Mutating an antibody Fv against an alphaproteobacterial thioredoxin

The starting design was an antibody Fv set against thioredoxin from Alphaproteobacteria. All structures here were computed, and each change in binding reflects how a prediction model rated the interface, with nothing measured.

Target: MVTNSAGAAELIMVRQAGCPWCTLWDREIGSVYPKSDEGRFAPLRHLDIRAPLPAFVKEPVTVTPTFILVEGSREVGRITGYPGESFFWEMLSEILVLSSFTRGHPP

Starting design: VH: QVQLVESGGGLIQPGGSLRLSCAASGFTFSSSNMSWVRQAPGKGLEWVSVIFAGGGTYYADSVKGRFTISRDNSKNTLYLQMNSLRAEDTAVYYCARLKSNSFFFAYWGQGTLVTVSS VL: QSALTQPPSASGSPGQSVTISCTGTSSDIGAFPYVSWYQQHPGKAPKLMIYEVSKRPSGVPDRFSGSKSGNTASLTVSGLQAEDEADYYCSSIDSGKAAIVFGGGTKLTVL

Folding the sequences together gives this model.
């Protein structure tokens, strides 16, 4: 039996005011992300770098942006910094393999 | 133990084609990102291409349209098809494993020499 | 793709410290923690010495250290030994080009 935690998946984007790479991500990815299979599976949630991370996220965040894929009460993986549009999608695909994500639609 | 062994280098005339292979062992090849990095004689390192585990391919501008990176996961083998070769493609070609979430090359092969000369 | 600029050579006497710079732009060194350094002896493949700016892989002595400030990364080799004589390359990514980039290399001479 597969425990369905797809409704609990999210991509936490840790950011801060004045972060130019956060602004660039917003411009290049931000409008497309919610329309993608990935974004429907793991909706984006913003978190200020000074705010507490979920308790189950053990490693600190020292770079903005940092993207943390969470599913249920666990960190699946993270992307530290914004490596550009193409590499961002490649890195996200790699960490999604470790989740319940399937291309198509989340249940 | 991780091993990467390149082959297929040699002497070729300008305009020719050559296919390099890299036999991999000691790790799960199908889930790994793989890259070619070259070094012209007496010169520095130059990134050539990467293939991600999911199949995405990316190339340096100097080789786009002429080189094709590929992999055969059933044979644990990485390939570089090089077409329309030029003198400036003369180099030792290294196979390397890329750690994508930190973008570094922990494992390198011994290299194979490609010489493009009349 | 962006060029990363390194001095072509550096030198020091045994026991001294040498720092090798790697200067890029706000779209590579300045943007990311993805800086790595490679040592290459003649006729050999490169060897990873530093990753993520300042981390050492297992087996690399702690006299090798890395840092960055702004658009410049630095490799410091302290307590120089004869076997440290080699070429050193920095590497990063260029976010605008979907490319991995290397510096031009620095030949480190000991004494």
């Amino acid at each position: 039996m597969v425990t369905n935690s797809a409704g609990a998946a999210e991509l936490i984007m840790v950011r801060q005011a004045g972060c130019p790479w956060c602004t660039l991500w917003d411009r290049e990815i931000g409008s497309v992300y919610p329309k993608s299979d990935e974004g429907r599976f793991a909706p984006l949630r913003h978190l200020d770098i000074r705010a507490p991370l979920p308790a189950f996220v053990k490693e600190p965040v020292t770079v903005t942006p940092t993207f943390i894929l969470v599913e249920g009460s666990r960190e699946v993986g993270r992307i530290t910094g914004y490596p550009g549009e193409s590499f961002f999608w490649e890195m996200l695909s790699e960490i999604l393999v470790l989740s319940s994500f399937t291309r198509g639609h989340p249940p | 133990q991780v091993q990467l062994v390149e082959s297929g280098g040699g002497l070729i005339q300008p305009g020719g084609s050559l296919r390099l292979s890299c036999a991999a062992s000691g790790f799960t090849f199908s889930s790994s990102n793989m890259s070619w990095v070259r070094q012209a004689p007496g010169k520095g390192l130059e990134w050539v291409s990467v293939i991600f585990a999911g199949g995405g391919t990316y190339y340096a501008d100097s080789v786009k349209g002429r080189f094709t990176i590929s992999r055969d996961n059933s044979k644990n083998t990485l390939y570089l098809q090089m077409n329309s070769l030029r003198a400036e493609d003369t180099a030792v070609y290294y196979c390397a494993r890329l750690k994508s979430n930190s973008f570094f090359f922990a494992y390198w092969g011994q290299g194979t020499l490609v010489t493009v000369s009349s | 793709q962006s060029a990363l600029t390194q001095p072509p050579s550096a030198s020091g006497s045994p026991g001294q410290s040498v720092t090798i710079s790697c200067t890029g732009t706000s779209s590579d060194i300045g943007a990311f923690p993805y800086v790595s350094w490679y040592q290459q002896h003649p006729g050999k493949a490169p060897k990873l010495m530093i990753y993520e700016v300042s981390k050492r892989p297992s087996g690399v002595p702690d006299r090798f250290s890395g840092s960055k400030s702004g658009n410049t990364a630095s490799l410091t080799v302290s307590g120089l030994q004869a076997e440290d004589e080699a070429d050193y390359y920095c590497s990063s990514i260029d976010s605008g080009k979907a490319a991995i980039v290397f510096g031009g290399g620095t030949k480190l001479t000991v004494l």

The prefixes H: and L: mark the binder's heavy and light chains, and target residues carry no prefix. Numbering is sequential along each chain rather than following an antibody scheme.

The heavy chain sat on a target helix bearing Ser86, Phe87, Glu90, Met91 and Glu94. H:Phe52, H:Tyr58 and H:Phe103 gathered around Phe87, while H:Tyr58 hydrogen-bonded to Glu90, and H:Asn33 and H:Ser100 to Glu94. The light chain covered Trp21 and the stretch from Thr80 to Pro83, and also reached Phe87. Each design was made from the best one so far, called the template, and compared with it.

Design 1. H:Asn101Tyr/L:Tyr34Ala changed a CDR-H3 residue that grazed Met91 and a CDR-L1 residue that lay against Thr80 and hydrogen-bonded to its backbone. Predicted binding was essentially unchanged, and the template was kept. H:Tyr101 only brushed Arg78 and Met91, L:Ala34 made no lasting contact, and L:Phe32 picked up Gly81. The light-chain tyrosine appeared dispensable here, although the other mutation could have masked a cost.

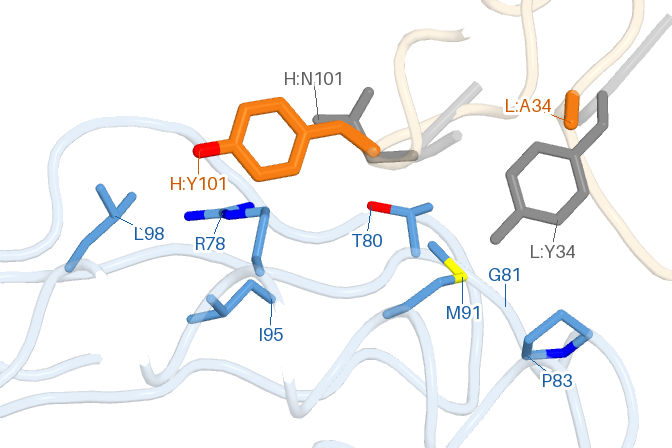
H:Asn101Tyr/L:Tyr34Ala near Arg78, Thr80 and Met91, with old side chains in gray, new ones in orange and target residues in blue. Each close-up shows one of several predicted models, with close polar atoms joined by dashes; the text counts only contacts that most of the models share.

Design 2. H:Phe52Gly/H:Tyr58Ile replaced two CDR-H2 rings. Both had rested on Phe87 and Glu90, and the tyrosine also touched Ser86 and hydrogen-bonded to Glu90. The design underperformed badly in silico and was dropped. The model could not place it with confidence, so no new contacts could be read. Removing so much cover from Phe87 was a plausible cause, though the two mutations could not be separated.

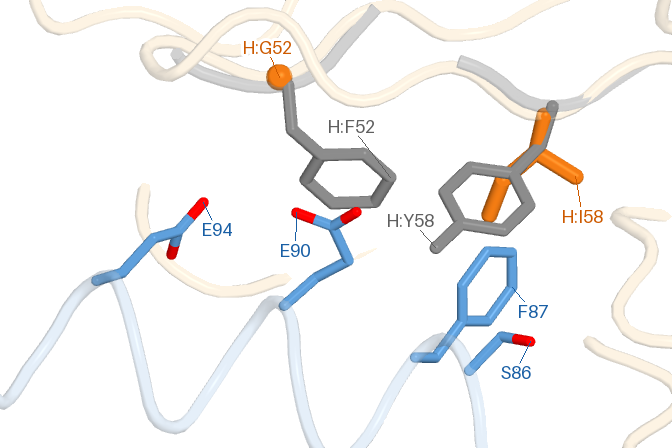
H:Phe52Gly/H:Tyr58Ile laid onto the template's pose, beside Ser86, Phe87, Glu90 and Glu94.

Design 3. H:Tyr58Gln altered only the tyrosine that spanned Ser86, Phe87 and Glu90. It was level with the template by the score and was not adopted. The glutamine just skimmed Ser86 and Phe87, and L:Ala31 and L:Ala98 lost Trp21 and Phe87, respectively. However, H:Val50 now met Phe87, H:Phe103 reached Pro83, and H:Asn101 hydrogen-bonded to Glu94. These shifts may have compensated, suggesting that neither the ring nor its bond to Glu90 was essential.

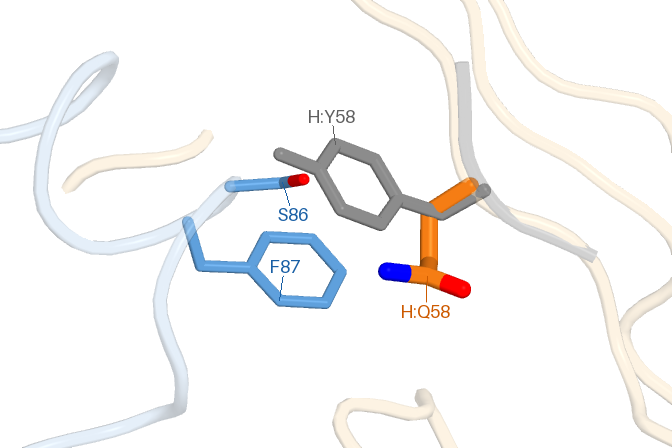
H:Tyr58Gln by Ser86 and Phe87, with the old binder laid onto the new pose.

Design 4. L:Ser27Met lengthened a CDR-L1 side chain that had been in faint contact with Trp21. The design performed about as well in silico as the template, which stayed. The methionine did settle against the tryptophan, a natural partner for a greasy side chain, but extra contact at this edge apparently counted for little.

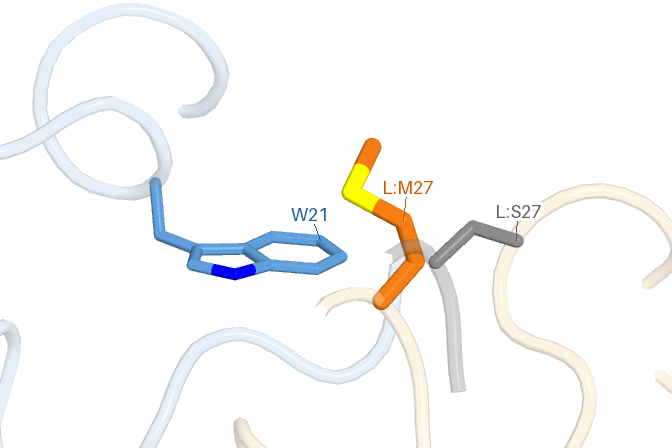
L:Ser27Met beside Trp21.

Design 5. H:Asn33Asp/H:Ser100Pro replaced the two hydrogen-bond partners of Glu94, in CDR-H1 and CDR-H3. The result was expected to be a stronger binder and became the template. H:Asp33 put a negative charge near Glu94 and H:Pro100 had no stable target contact, so local contacts did not explain the gain. Nearby, H:Asn101 now lay against Met91 and hydrogen-bonded to the Arg78 backbone, and H:Phe103 reached Pro83. Proline restricts the backbone and may have held CDR-H3 in a useful shape, but neither mutation was tested alone.

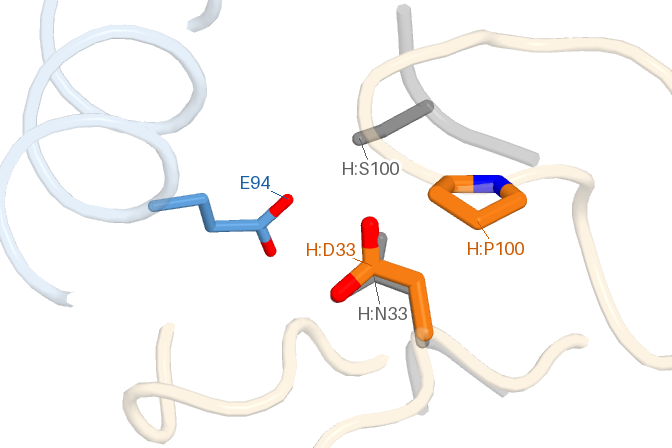
H:Asn33Asp/H:Ser100Pro with Glu94.

Design 6. H:Phe103Tyr/L:Ser95Asn added a hydroxyl to the CDR-H3 ring that contacted Pro83, Phe87 and Met91, and enlarged a CDR-L3 serine that grazed Pro83 and Gly84. Predicted binding was much weaker, and the pair was discarded. H:Tyr103 kept all three partners and L:Asn95 met Trp21, while L:Tyr34 lost a contact with Met91. Such modest changes hardly accounted for the drop. Burying a hydroxyl among nonpolar residues could have been costly, but the asparagine might equally have been responsible.

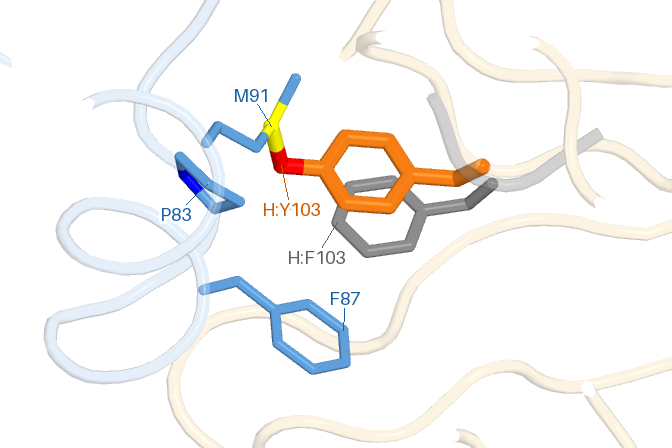
H:Phe103Tyr among Pro83, Phe87 and Met91.

Design 7. H:Phe103Lys exchanged that same ring, seated against Pro83, Phe87 and Met91, for a flexible cation. The design was far inferior by the score and was set aside. The lysine formed a salt bridge with Glu94 and kept Met91, but gave up Pro83 and Phe87. H:Asn101 also lost Arg78 and Met91, though L:Ser95 gained Pro83. An ion pair, probably exposed to water, seemed a poor substitute for filling this hydrophobic patch.

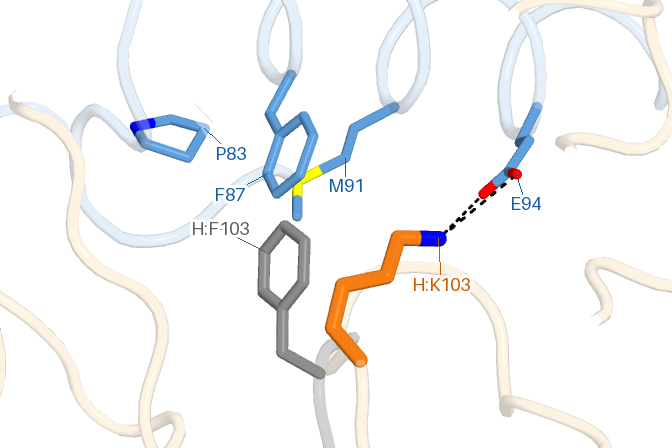
H:Phe103Lys with Pro83, Phe87, Met91 and Glu94.

Design 8. H:Phe52Glu put an acid in place of the CDR-H2 ring that leaned on Phe87 and Glu90. It was expected to be a much weaker binder and was not kept. As with glycine here in design 2, no reliable pose emerged. Both results pointed to a need for nonpolar bulk against Phe87, and glutamate probably added repulsion from Glu90 and Glu94.

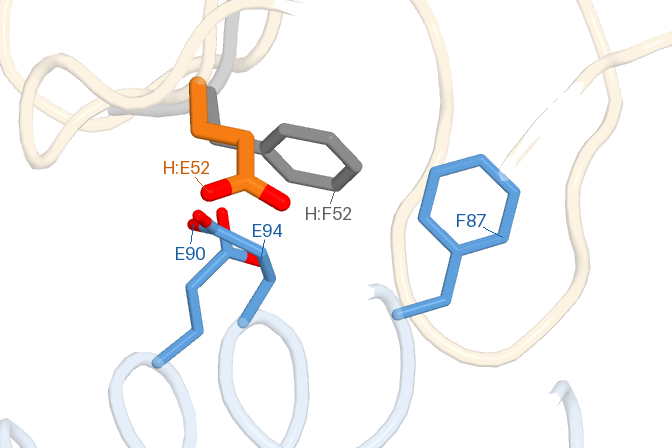
H:Phe52Glu laid onto the template's pose, near Phe87, Glu90 and Glu94.

Design 9. H:Gly56Asp gave a side chain to a CDR-H2 position that had only just reached Glu90. It underperformed the template by a wide margin in silico and was dropped. The aspartate pressed against Glu90, and H:Tyr58 lost its hydrogen bond to that residue. Since design 3 had managed without that bond, crowding two carboxylates together was the likelier cause. The loop may also have needed glycine's backbone freedom.

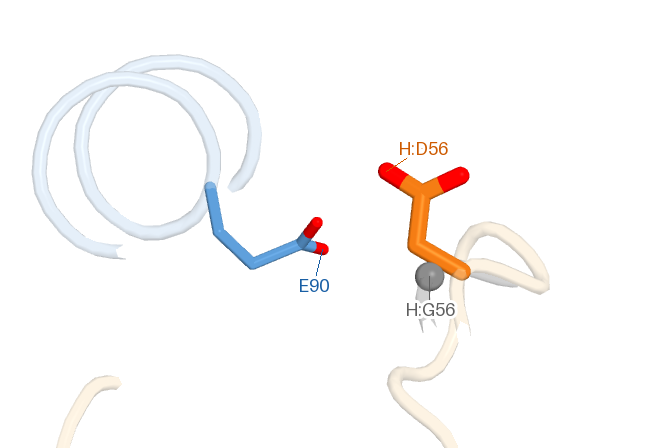
H:Gly56Asp beside Glu90.

Design 10. L:Ala31Leu enlarged a CDR-L1 residue that rested on Trp21. Predicted binding was stronger, and this design became the template. The leucine itself made only slight contact with Trp21, but the loop's contacts were redistributed. L:Tyr34 gained Gly81 and Tyr82, while L:Phe32 released Tyr82 and Pro83, and L:Pro33 released Thr80. The benefit was probably indirect, arising from how CDR-L1 sat on the target loop.

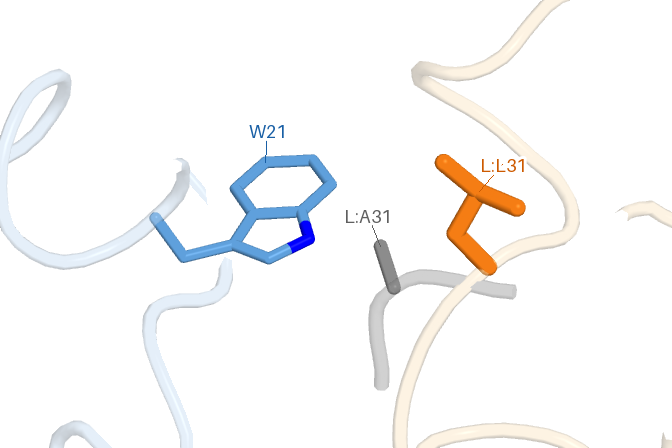
L:Ala31Leu next to Trp21.

Design 11. L:Ile93Tyr placed a large ring where a CDR-L3 isoleucine had contacted Pro83. The design was markedly inferior by the score and was not retained. The tyrosine touched Pro83 and Phe87 and hydrogen-bonded to the Pro83 backbone. However, L:Ala98 lost Phe87 and L:Tyr34 lost Tyr82, while L:Phe32 and L:Pro33 returned to Tyr82 and Thr80. The added bulk may have displaced its neighbors, partly undoing the arrangement seen in design 10.

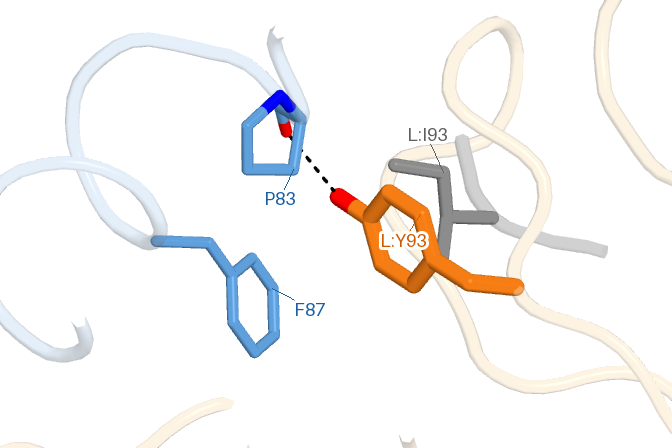
L:Ile93Tyr against Pro83 and Phe87.

Design 12. H:Gly54Ser/L:Ser95Phe changed a CDR-H2 glycine at the fringe of Glu94 and the serine that now skimmed Trp21, Pro83 and Gly84. Predicted binding was weaker, so the template stood. H:Ser54 hydrogen-bonded to Glu90, L:Phe95 spread over Trp21, Leu24, Tyr82, Pro83 and Gly84, and L:Pro33 gained Thr80 and Gly81. These richer contacts did not explain the decline, which could have come from either mutation.

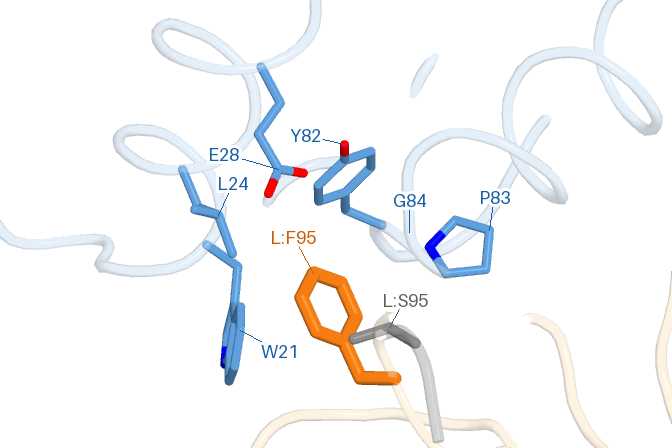
L:Ser95Phe among Trp21, Leu24, Tyr82, Pro83 and Gly84.

Design 13. H:Tyr58Lys replaced the ring that covered Ser86 and Phe87 and hydrogen-bonded to Glu90. The design was expected to be a far weaker binder and was discarded. The lysine hydrogen-bonded to Ser86 and touched Phe87, but formed no salt bridge with Glu90. Because neutral glutamine had been tolerated in the starting background, an unpaired charge beside Phe87 seemed a better explanation than loss of the ring alone.

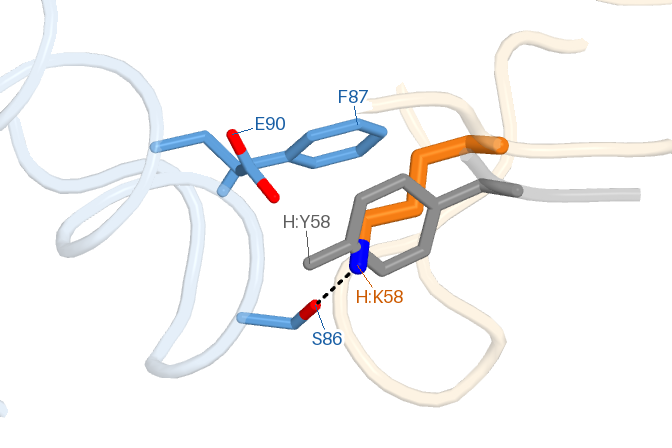
H:Tyr58Lys with Ser86, Phe87 and Glu90.

Design 14. H:Gly54Ser/H:Pro100Trp changed the glycine near Glu94 and the CDR-H3 proline, which had no persistent target contact. The pair underperformed heavily in silico and was not carried forward. H:Ser54 again bonded to Glu90, H:Trp100 lay across Met91, Glu94 and Ile95 and hydrogen-bonded to Glu94, and L:Pro33 gained Thr80. Meanwhile, the H:Ala53 backbone lost its hydrogen bond to Glu94, H:Phe103 lost Pro83, and L:Tyr34 lost Gly81. The tryptophan may have pushed the binder out of register, although the serine, present in both this design and design 12, was also suspect.

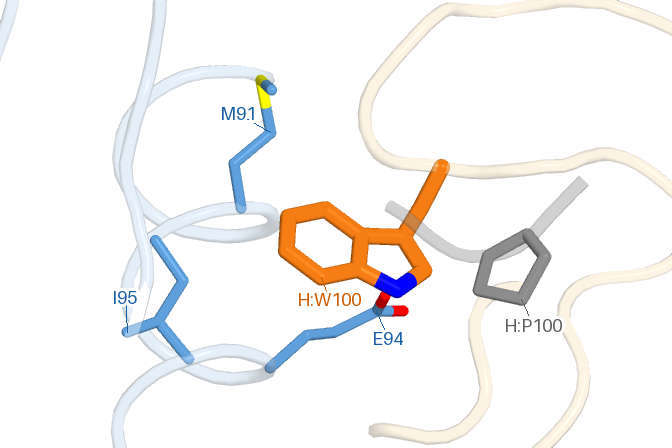
H:Pro100Trp by Met91, Glu94 and Ile95, with the old binder laid onto the new pose.

Design 15. H:Ala53His/L:Ser27Glu changed the CDR-H2 residue whose backbone bonded to Glu94 and the serine at the edge of Trp21. The design was comparable to the template by the score and did not replace it. H:His53 kept the backbone bond and added side-chain packing and a hydrogen bond to Glu94. L:Glu27 only brushed Trp21, and L:Pro33 gained Thr80 and Gly81. Both mutated sites seemed permissive, unless their effects cancelled.

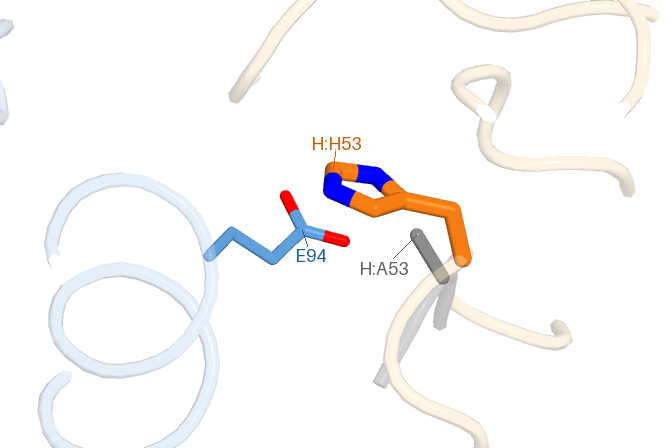
H:Ala53His beside Glu94.

The best design overall was design 10, which carried H:Asn33Asp/H:Ser100Pro/L:Ala31Leu. It outperformed the starting design in silico, and its interface was modelled with confidence.

Final design: VH: QVQLVESGGGLIQPGGSLRLSCAASGFTFSSSDMSWVRQAPGKGLEWVSVIFAGGGTYYADSVKGRFTISRDNSKNTLYLQMNSLRAEDTAVYYCARLKPNSFFFAYWGQGTLVTVSS VL: QSALTQPPSASGSPGQSVTISCTGTSSDIGLFPYVSWYQQHPGKAPKLMIYEVSKRPSGVPDRFSGSKSGNTASLTVSGLQAEDEADYYCSSIDSGKAAIVFGGGTKLTVL

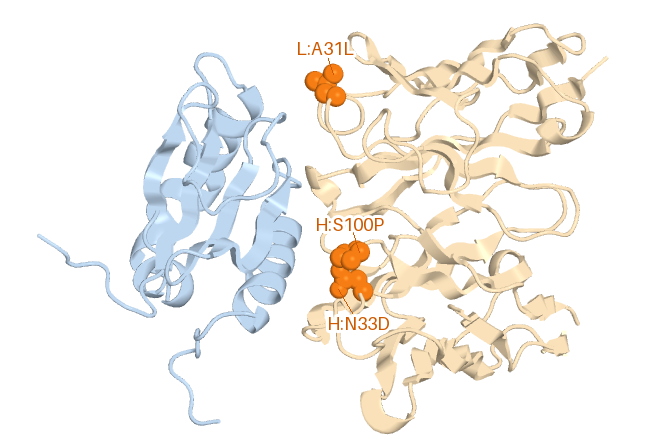
The final complex, with the target in pale blue, the binder in pale orange and side chains that differ from the start as orange spheres.

For this target, the predictions favored nonpolar cover over Pro83, Phe87 and Met91, supplied chiefly by phenylalanines at H:52 and H:103, with a compact isoleucine at L:93 and L:Ala98 alongside. H:58 accepted tyrosine or neutral glutamine. In the best design, Glu94 was held by the H:Ala53 backbone, and L:Tyr34 lay along Gly81 to Pro83 and bonded to the Thr80 and Tyr82 backbone, though an earlier design had managed without that tyrosine. Both gains appeared indirect, through loop seating: one came with leucine at L:31, the other with proline at H:100 together with aspartate at H:33.

The predictions disfavored acids at H:52 and H:56 near Glu90, lysine at H:58 or H:103, and tyrosine at L:93. Less certainly, they argued for keeping glycine at H:54 and serine at L:95, and against tryptophan at H:100. Added contacts with Trp21 or the glutamates were not in themselves enough to strengthen predicted binding.